Biochemist: The target is a polymerase nucleotidyl transferase domain-containing protein from Archaea, possibly just one domain of it: MRFSTVLLRIVQRKEEIFRNYREYGRRLKEAFREVLGDGGVRVIIFGSVVRGNYSPLSDLDVLVVSRRAGEVRYGETVERVEEKLGERLVGVEFHLVTPEVFEGWYRKFLDVYEEV

The starting nanobody, numbered sequentially along its chain, is: QVQLVESGGGSVQAGGSLRLSCAASGYTSSILAAGWFRQAPGKEREGVAALFLRSGDTYYADSVKGRFTVSLDNAKNTVYLQMNSLKPEDTALYYCAAIVGSTYSFSEPSNSIYWGQGTQVTVSA

Structural biologist: Every structure and binding outcome here is computed rather than measured.

Biochemist: Where does the binder's Tyr59 to Asp variant land relative to the starting design?

Structural biologist: Below it, in the predictions. Tyr59, in CDR2, rests against target Arg51, Phe109 and Asp111. The variant has no reliable placement, but aspartate presumably gives up the ring's packing and brings negative charge near target Asp111.

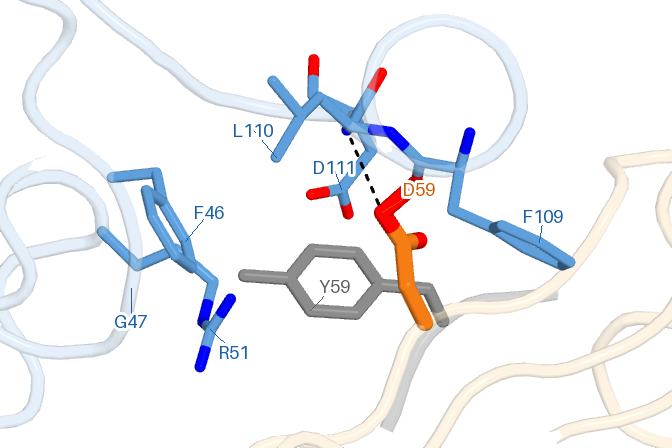
Tyr59 to Asp near target Arg51, Phe109 and Asp111, with the old side chain gray, the new one orange and target residues blue. In every panel, a dashed line is a polar contact in that particular model; some don't hold up in repeat predictions, and the text doesn't count them.

Biochemist: Should I expect Ile99 to Leu, Ser102 to Pro and Ser112 to Tyr, all in CDR3, to leave binding intact or change it?

Structural biologist: Leave it about intact, by prediction. Leu99 keeps target Trp105 and Tyr106 but loses Val101. Pro102 meets target Tyr74 as serine does, and Tyr112 still only grazes target Val101, so its ring seems to add little. The starting design remains the current lead.

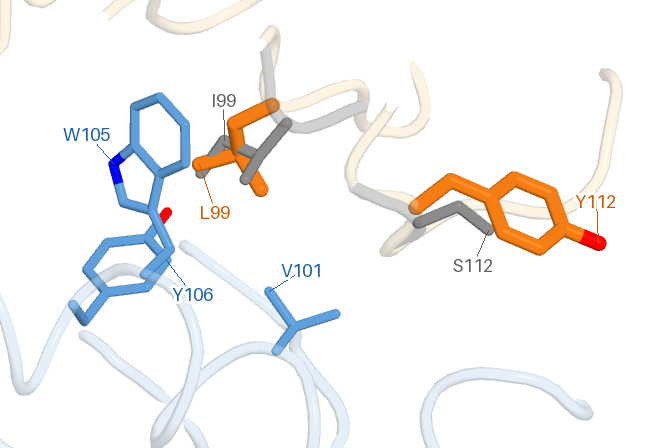
Ile99 to Leu and Ser112 to Tyr, with target Val101, Trp105 and Tyr106.

Biochemist: Can you tell me whether Arg54 to Tyr, Asp57 to Asn and Ala97 to Ile damage the interface?

Structural biologist: Yes, predicted binding suffers badly. In CDR2, Arg54 forms salt bridges with target Asp59 and Glu93, while Asp57 hydrogen-bonds to the backbone of target Ser48. Ala97, in CDR3, touches target Trp105. The variant's pose is uncertain. Tyrosine cannot supply those salt bridges, but any of the swaps could contribute.

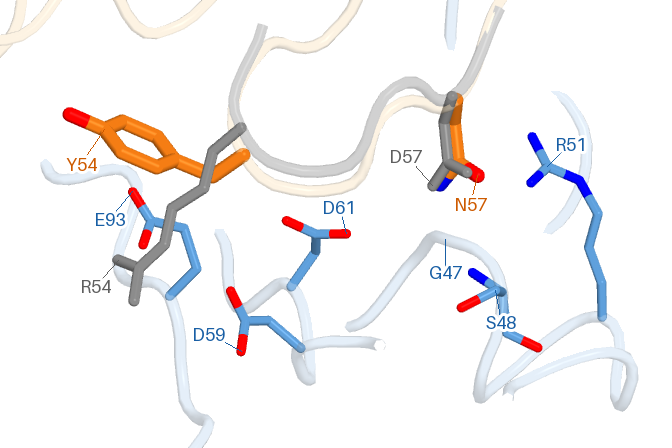
Arg54 to Tyr and Asp57 to Asn, with target Ser48, Asp59, Asp61 and Glu93.

Biochemist: Suppose I claim that Ala97 to Val alone would impair recognition of the target. True?

Structural biologist: True, as modelled. Alanine's methyl group sits against target Trp105. With no dependable pose for valine, I can only infer that a branched side chain is too bulky there.

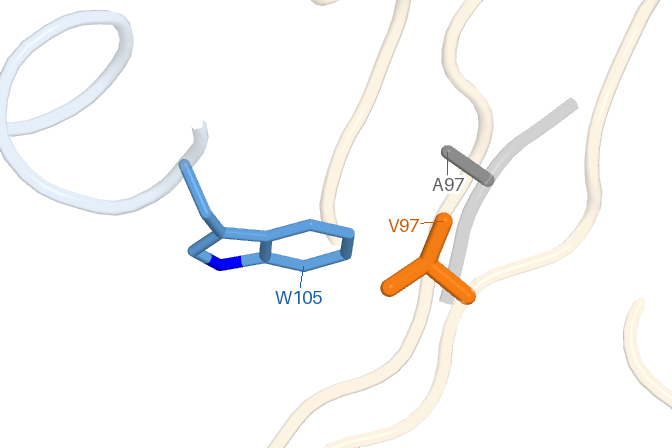
Ala97 to Val beside target Trp105.

Biochemist: Where does a variant with Ser55 to Asp, Tyr104 to Asn and Ile113 to Ser land against the current lead?

Structural biologist: It is predicted to fall below it, with no settled pose. Ser55 skims target Asp61 and Glu93, which could repel an aspartate. Tyr104 lies on target Gly75, and Ile113 covers target Val101, Gly104 and Trp105. Smaller polar replacements may forfeit that packing, though I cannot separate the effects.

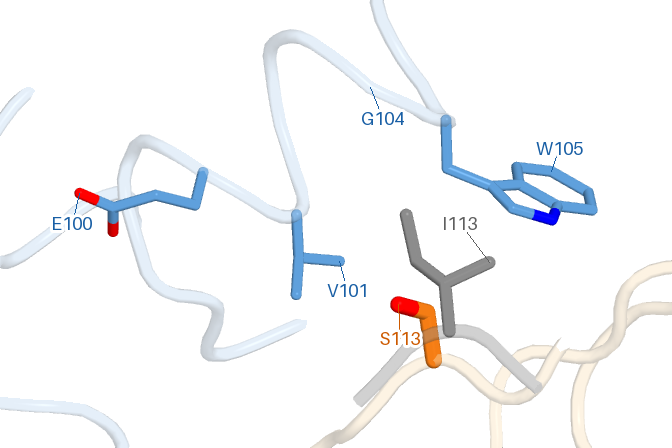
Ile113 to Ser, with target Val101, Gly104 and Trp105.

Biochemist: Should I expect Ala50 to Leu to preserve binding or change it?

Structural biologist: Change it, much for the worse, the model says. Ala50, in CDR2, lies against target Phe109. Leucine suits an aromatic neighbour chemically, yet the variant finds no convincing placement, which suggests there is room only for something small.

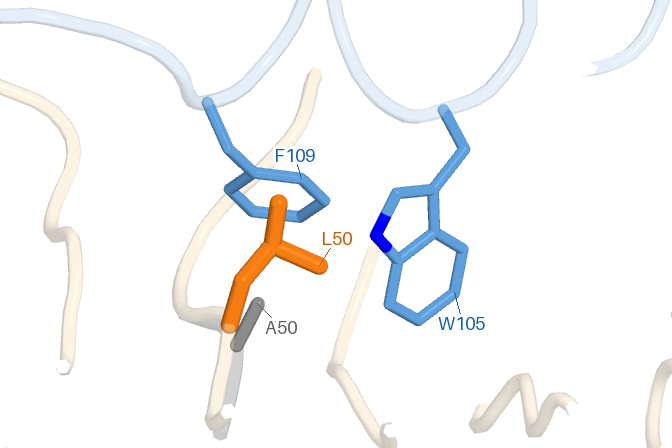
Ala50 to Leu, laid onto the earlier design's pose, with target Trp105 and Phe109.

Biochemist: Do Tyr59 to His, Ser102 to Gly and Ser112 to Gly harm the interface?

Structural biologist: Yes, binding likely suffers, and the computed pose is unreliable. Histidine's smaller, more polar ring may not reproduce tyrosine's fit against target Arg51, Phe109 and Asp111. The glycines remove side chains near target Tyr74 and Val101 and could also loosen CDR3.

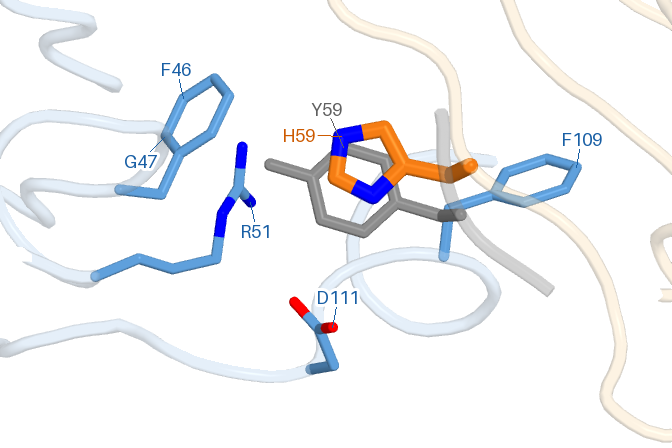
Tyr59 to His, with target Arg51, Phe109 and Asp111.

Biochemist: Ala50 to Met, Ser102 to Tyr and Ile113 to Glu would impair recognition. True?

Structural biologist: True, and severely so in the prediction, which yields no trustworthy pose. Methionine may crowd target Phe109, as leucine seems to. Tyrosine adds bulk by target Tyr74, and glutamate puts charge where isoleucine covers target Val101 and Trp105. None is isolated as the cause.

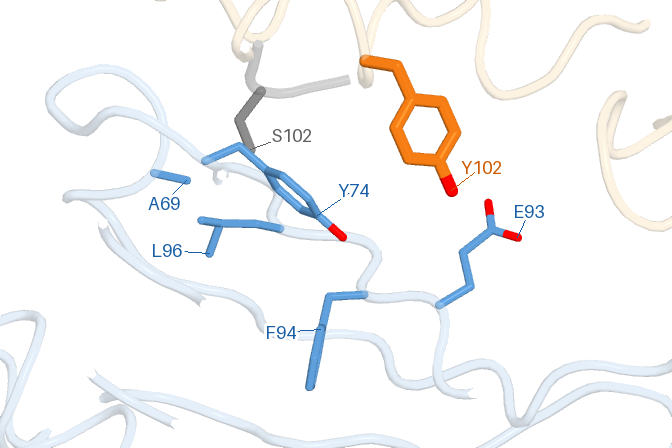
Ser102 to Tyr, laid onto the earlier design's pose, with target Ala69, Tyr74 and Leu96.

Biochemist: Where does the variant with Ala34 to Val, Ser102 to Pro and Tyr104 to Arg land?

Structural biologist: On par with the current lead, as computed. Position 34, in CDR1, only brushes target Trp105 either way, and Pro102 retains target Tyr74. Arg104 drops the contact with target Gly75 and finds no steady replacement, so that tyrosine looks dispensable.

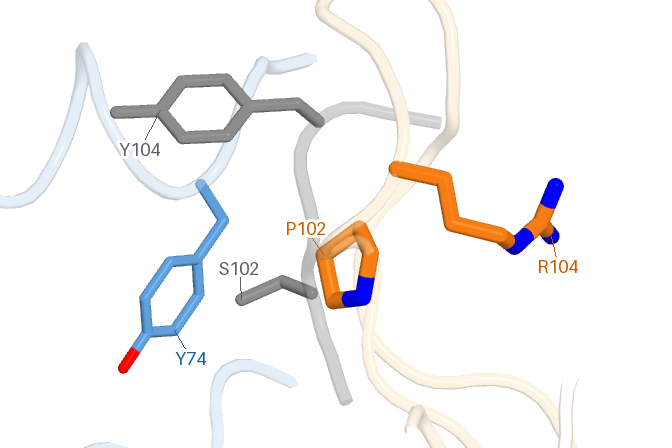
Tyr104 to Arg and Ser102 to Pro near target Tyr74, with the old binder laid onto the new pose.

Biochemist: Should I expect Phe52 to Pro, Tyr104 to Gln and Asn111 to Trp to leave binding as it is?

Structural biologist: No, expect a large predicted loss. Phe52, in CDR2, nestles among target Phe46, His95 and Tyr106. Asn111 hydrogen-bonds to the backbone of target Leu96 and touches Val97. The new pose is unresolved, but losing the phenyl ring or forcing in tryptophan seems likelier to matter than giving up Tyr104.

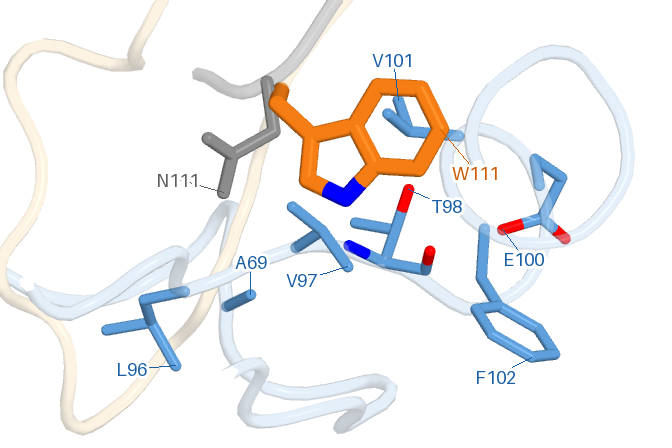
Asn111 to Trp, laid onto the earlier design's pose, with target Leu96, Val97 and Val101.

Biochemist: Can you tell me whether Ile99 to Leu, Phe106 to Asp and Ser107 to Gly damage the interface?

Structural biologist: No, they are predicted to benefit binding, and this becomes the current lead. Leu99 keeps target Val101, Trp105 and Tyr106. Asp106 only grazes target Arg73, where phenylalanine packs, and position 107 has no steady contact either way. Binder Pro109 gains target Glu71, while binder Phe52 and Tyr59 lose target Phe46 and Arg51, respectively. These contacts don't clearly explain the gain.

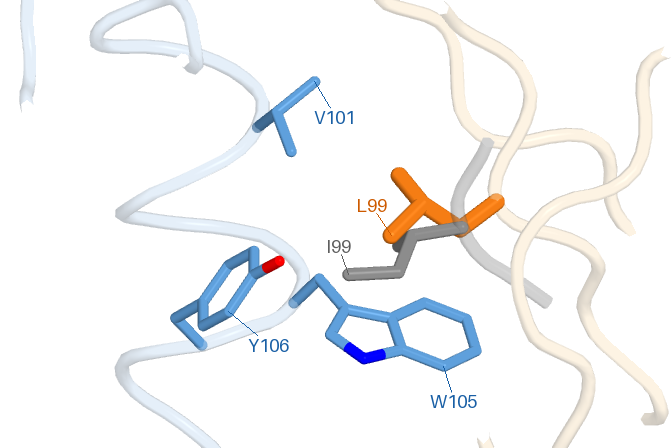
Ile99 to Leu, with target Val101, Trp105 and Tyr106.

Biochemist: Pro109 to Ser would impair recognition. True?

Structural biologist: Not true; predicted recognition stays steady. Proline, in CDR3, leans on target Glu71 and Val72. Serine instead hydrogen-bonds to the backbone of target Ala69 and pairs backbone to backbone with Val72, while binder Tyr59 regains target Arg51. The trade appears even, so the current lead keeps proline.

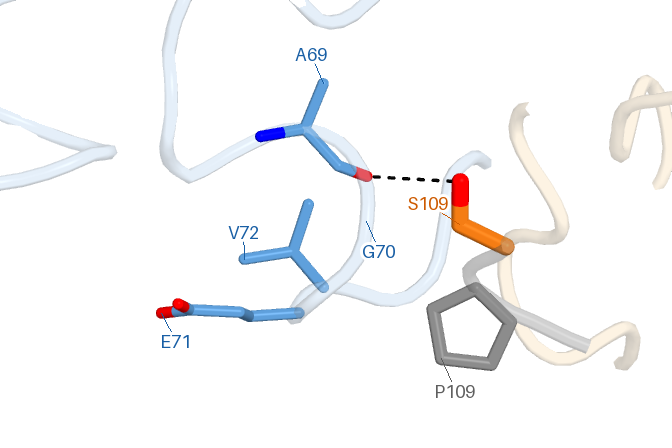
Pro109 to Ser, with target Ala69, Glu71 and Val72.

Biochemist: Where does a variant with Asp106 to Ser, Ser110 to Thr and Ile113 to Val land?

Structural biologist: Far below the current lead, in the model. Ser106 loses the slight contact with target Arg73, Thr110 settles closer against target Gly70, and Val113 keeps target Trp105 while exchanging Gly104 for Val101. Binder Pro109 and Asn111 lose packing with target Glu71 and Thr98, respectively. CDR3 may sit less well, but such modest shifts hardly explain so large a drop.

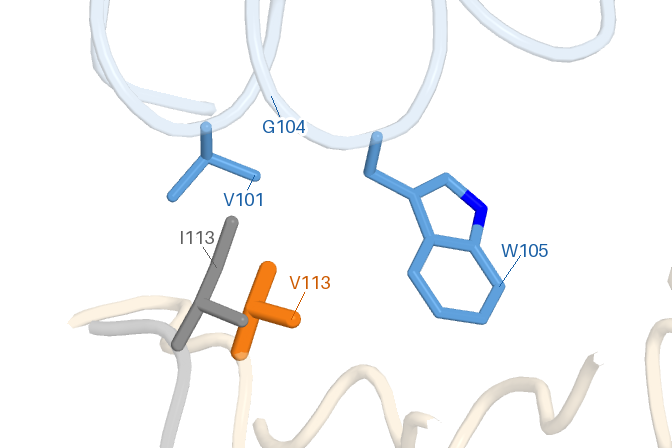
Ile113 to Val, with target Val101, Gly104 and Trp105.

Biochemist: Should I expect Ala33 to Ser to leave binding intact or change it?

Structural biologist: Change it for the better, by prediction. Ala33, in CDR1, touches target Trp105. Serine keeps that packing and adds a hydrogen bond to the same tryptophan, probably supplying a polar partner with little extra bulk. Ser33 joins the current lead.

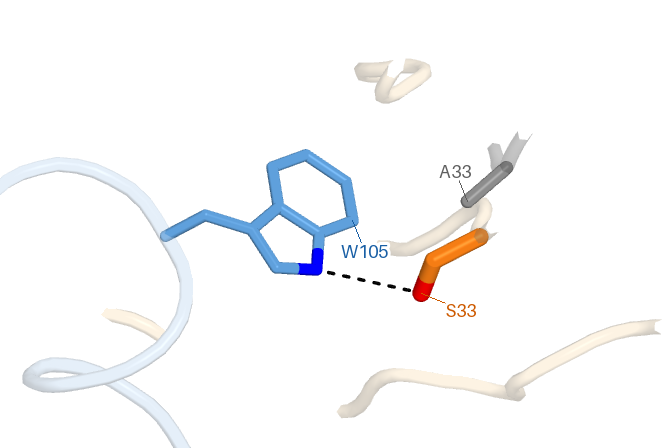
Ala33 to Ser beside target Trp105.

Biochemist: Do Ala34 to Pro, Pro109 to Glu and Ile113 to Arg damage the interface?

Structural biologist: Yes, predicted binding suffers heavily, and no credible pose emerges. Proline could distort the strand next to binder Ser33, glutamate could repel target Glu71, and arginine puts charge where isoleucine covers target Val101, Gly104 and Trp105. The blame cannot be apportioned.

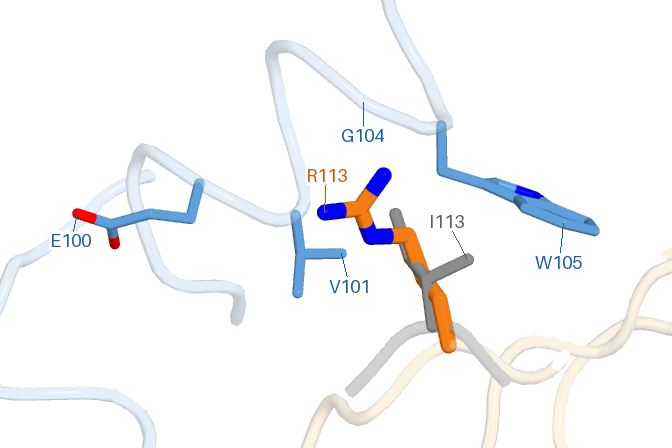
Ile113 to Arg, with target Val101, Gly104 and Trp105.

Biochemist: Ser102 to Pro, Pro109 to Ser and Asn111 to Ser would impair recognition. True?

Structural biologist: Not true; modelled recognition improves, making this the current lead. Pro102 gives up faint contacts around target Tyr74, and Ser109 keeps target Val72 but not Glu71. Ser111 retains target Val101 while shedding asparagine's hydrogen bonds to target Leu96 and Thr98. With contacts lost, the gain is unexplained by them. Pro109 to Ser is neutral alone in an earlier lead, so the other swaps or the combination may be responsible.

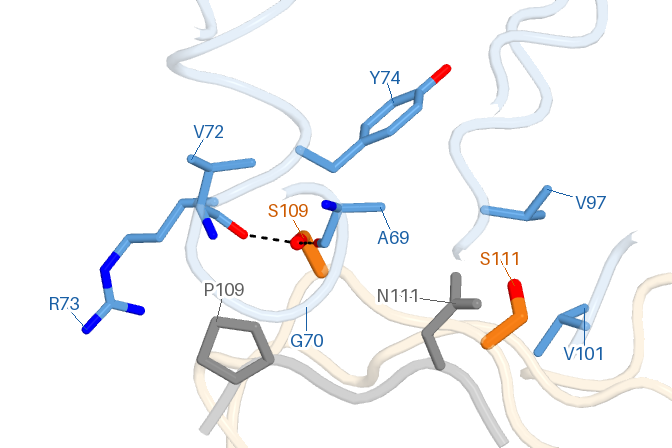
Pro109 to Ser and Asn111 to Ser, with target Val72, Val97 and Val101.

Biochemist: Where does the Tyr59 to Trp variant land?

Structural biologist: Below the current lead, as predicted. Tyrosine spans target Arg51, Phe109, Leu110 and Asp111. Tryptophan keeps only Phe109 and adds a hydrogen bond to the backbone of target Lys108. Binder Thr58 loses its backbone hydrogen bond to target Arg51, and binder Phe52 moves from target His95 toward Trp105 and Phe109. The larger ring apparently displaces CDR2.

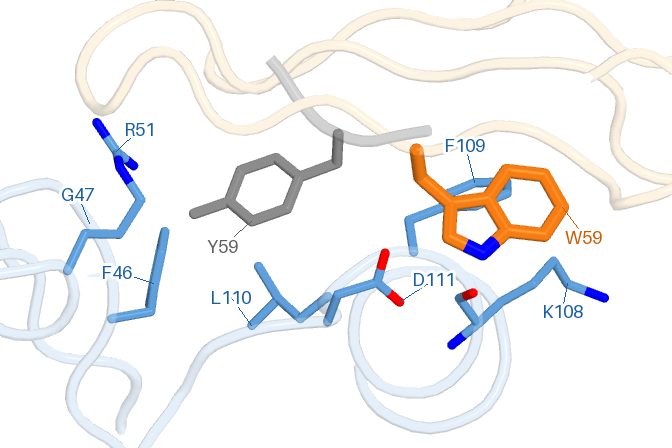
Tyr59 to Trp, with target Arg51, Lys108, Phe109 and Asp111.

Biochemist: Which design comes out best overall?

Structural biologist: The one carrying Ser33, Leu99, Pro102, Asp106, Gly107, Ser109 and Ser111. It has a confidently modelled interface and far better predicted binding than the start: QVQLVESGGGSVQAGGSLRLSCAASGYTSSILSAGWFRQAPGKEREGVAALFLRSGDTYYADSVKGRFTVSLDNAKNTVYLQMNSLKPEDTALYYCAALVGPTYSDGESSSSIYWGQGTQVTVSA

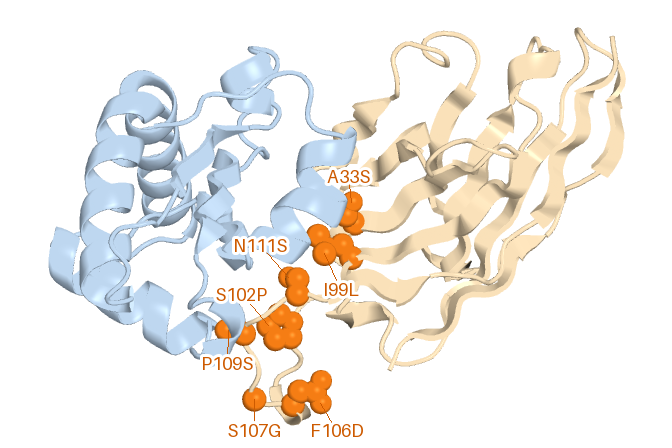
The final complex, target pale blue and binder pale orange, with side chains that differ from the start as orange spheres.

Biochemist: So what does this target want from a binder?

Structural biologist: The predictions favor a close fit around target Trp105 and Phe109. On the binder, that means small alanines at 50 and 97, a hydrogen-bonding serine at 33, framework Phe37, and hydrophobic Leu99 and Ile113. In CDR2, they favor tyrosine at 59 over every alternative tried. Phe52 covers a largely aromatic patch and Arg54 pairs with target Asp59 and Glu93, though neither is tested alone.

Binder positions 102, 104 and 109 seem more tolerant, and the other CDR3 swaps help only as groups. The predictions argue against added bulk at 50 or 97 and, less certainly, against shortening Ile113 or making it polar or charged.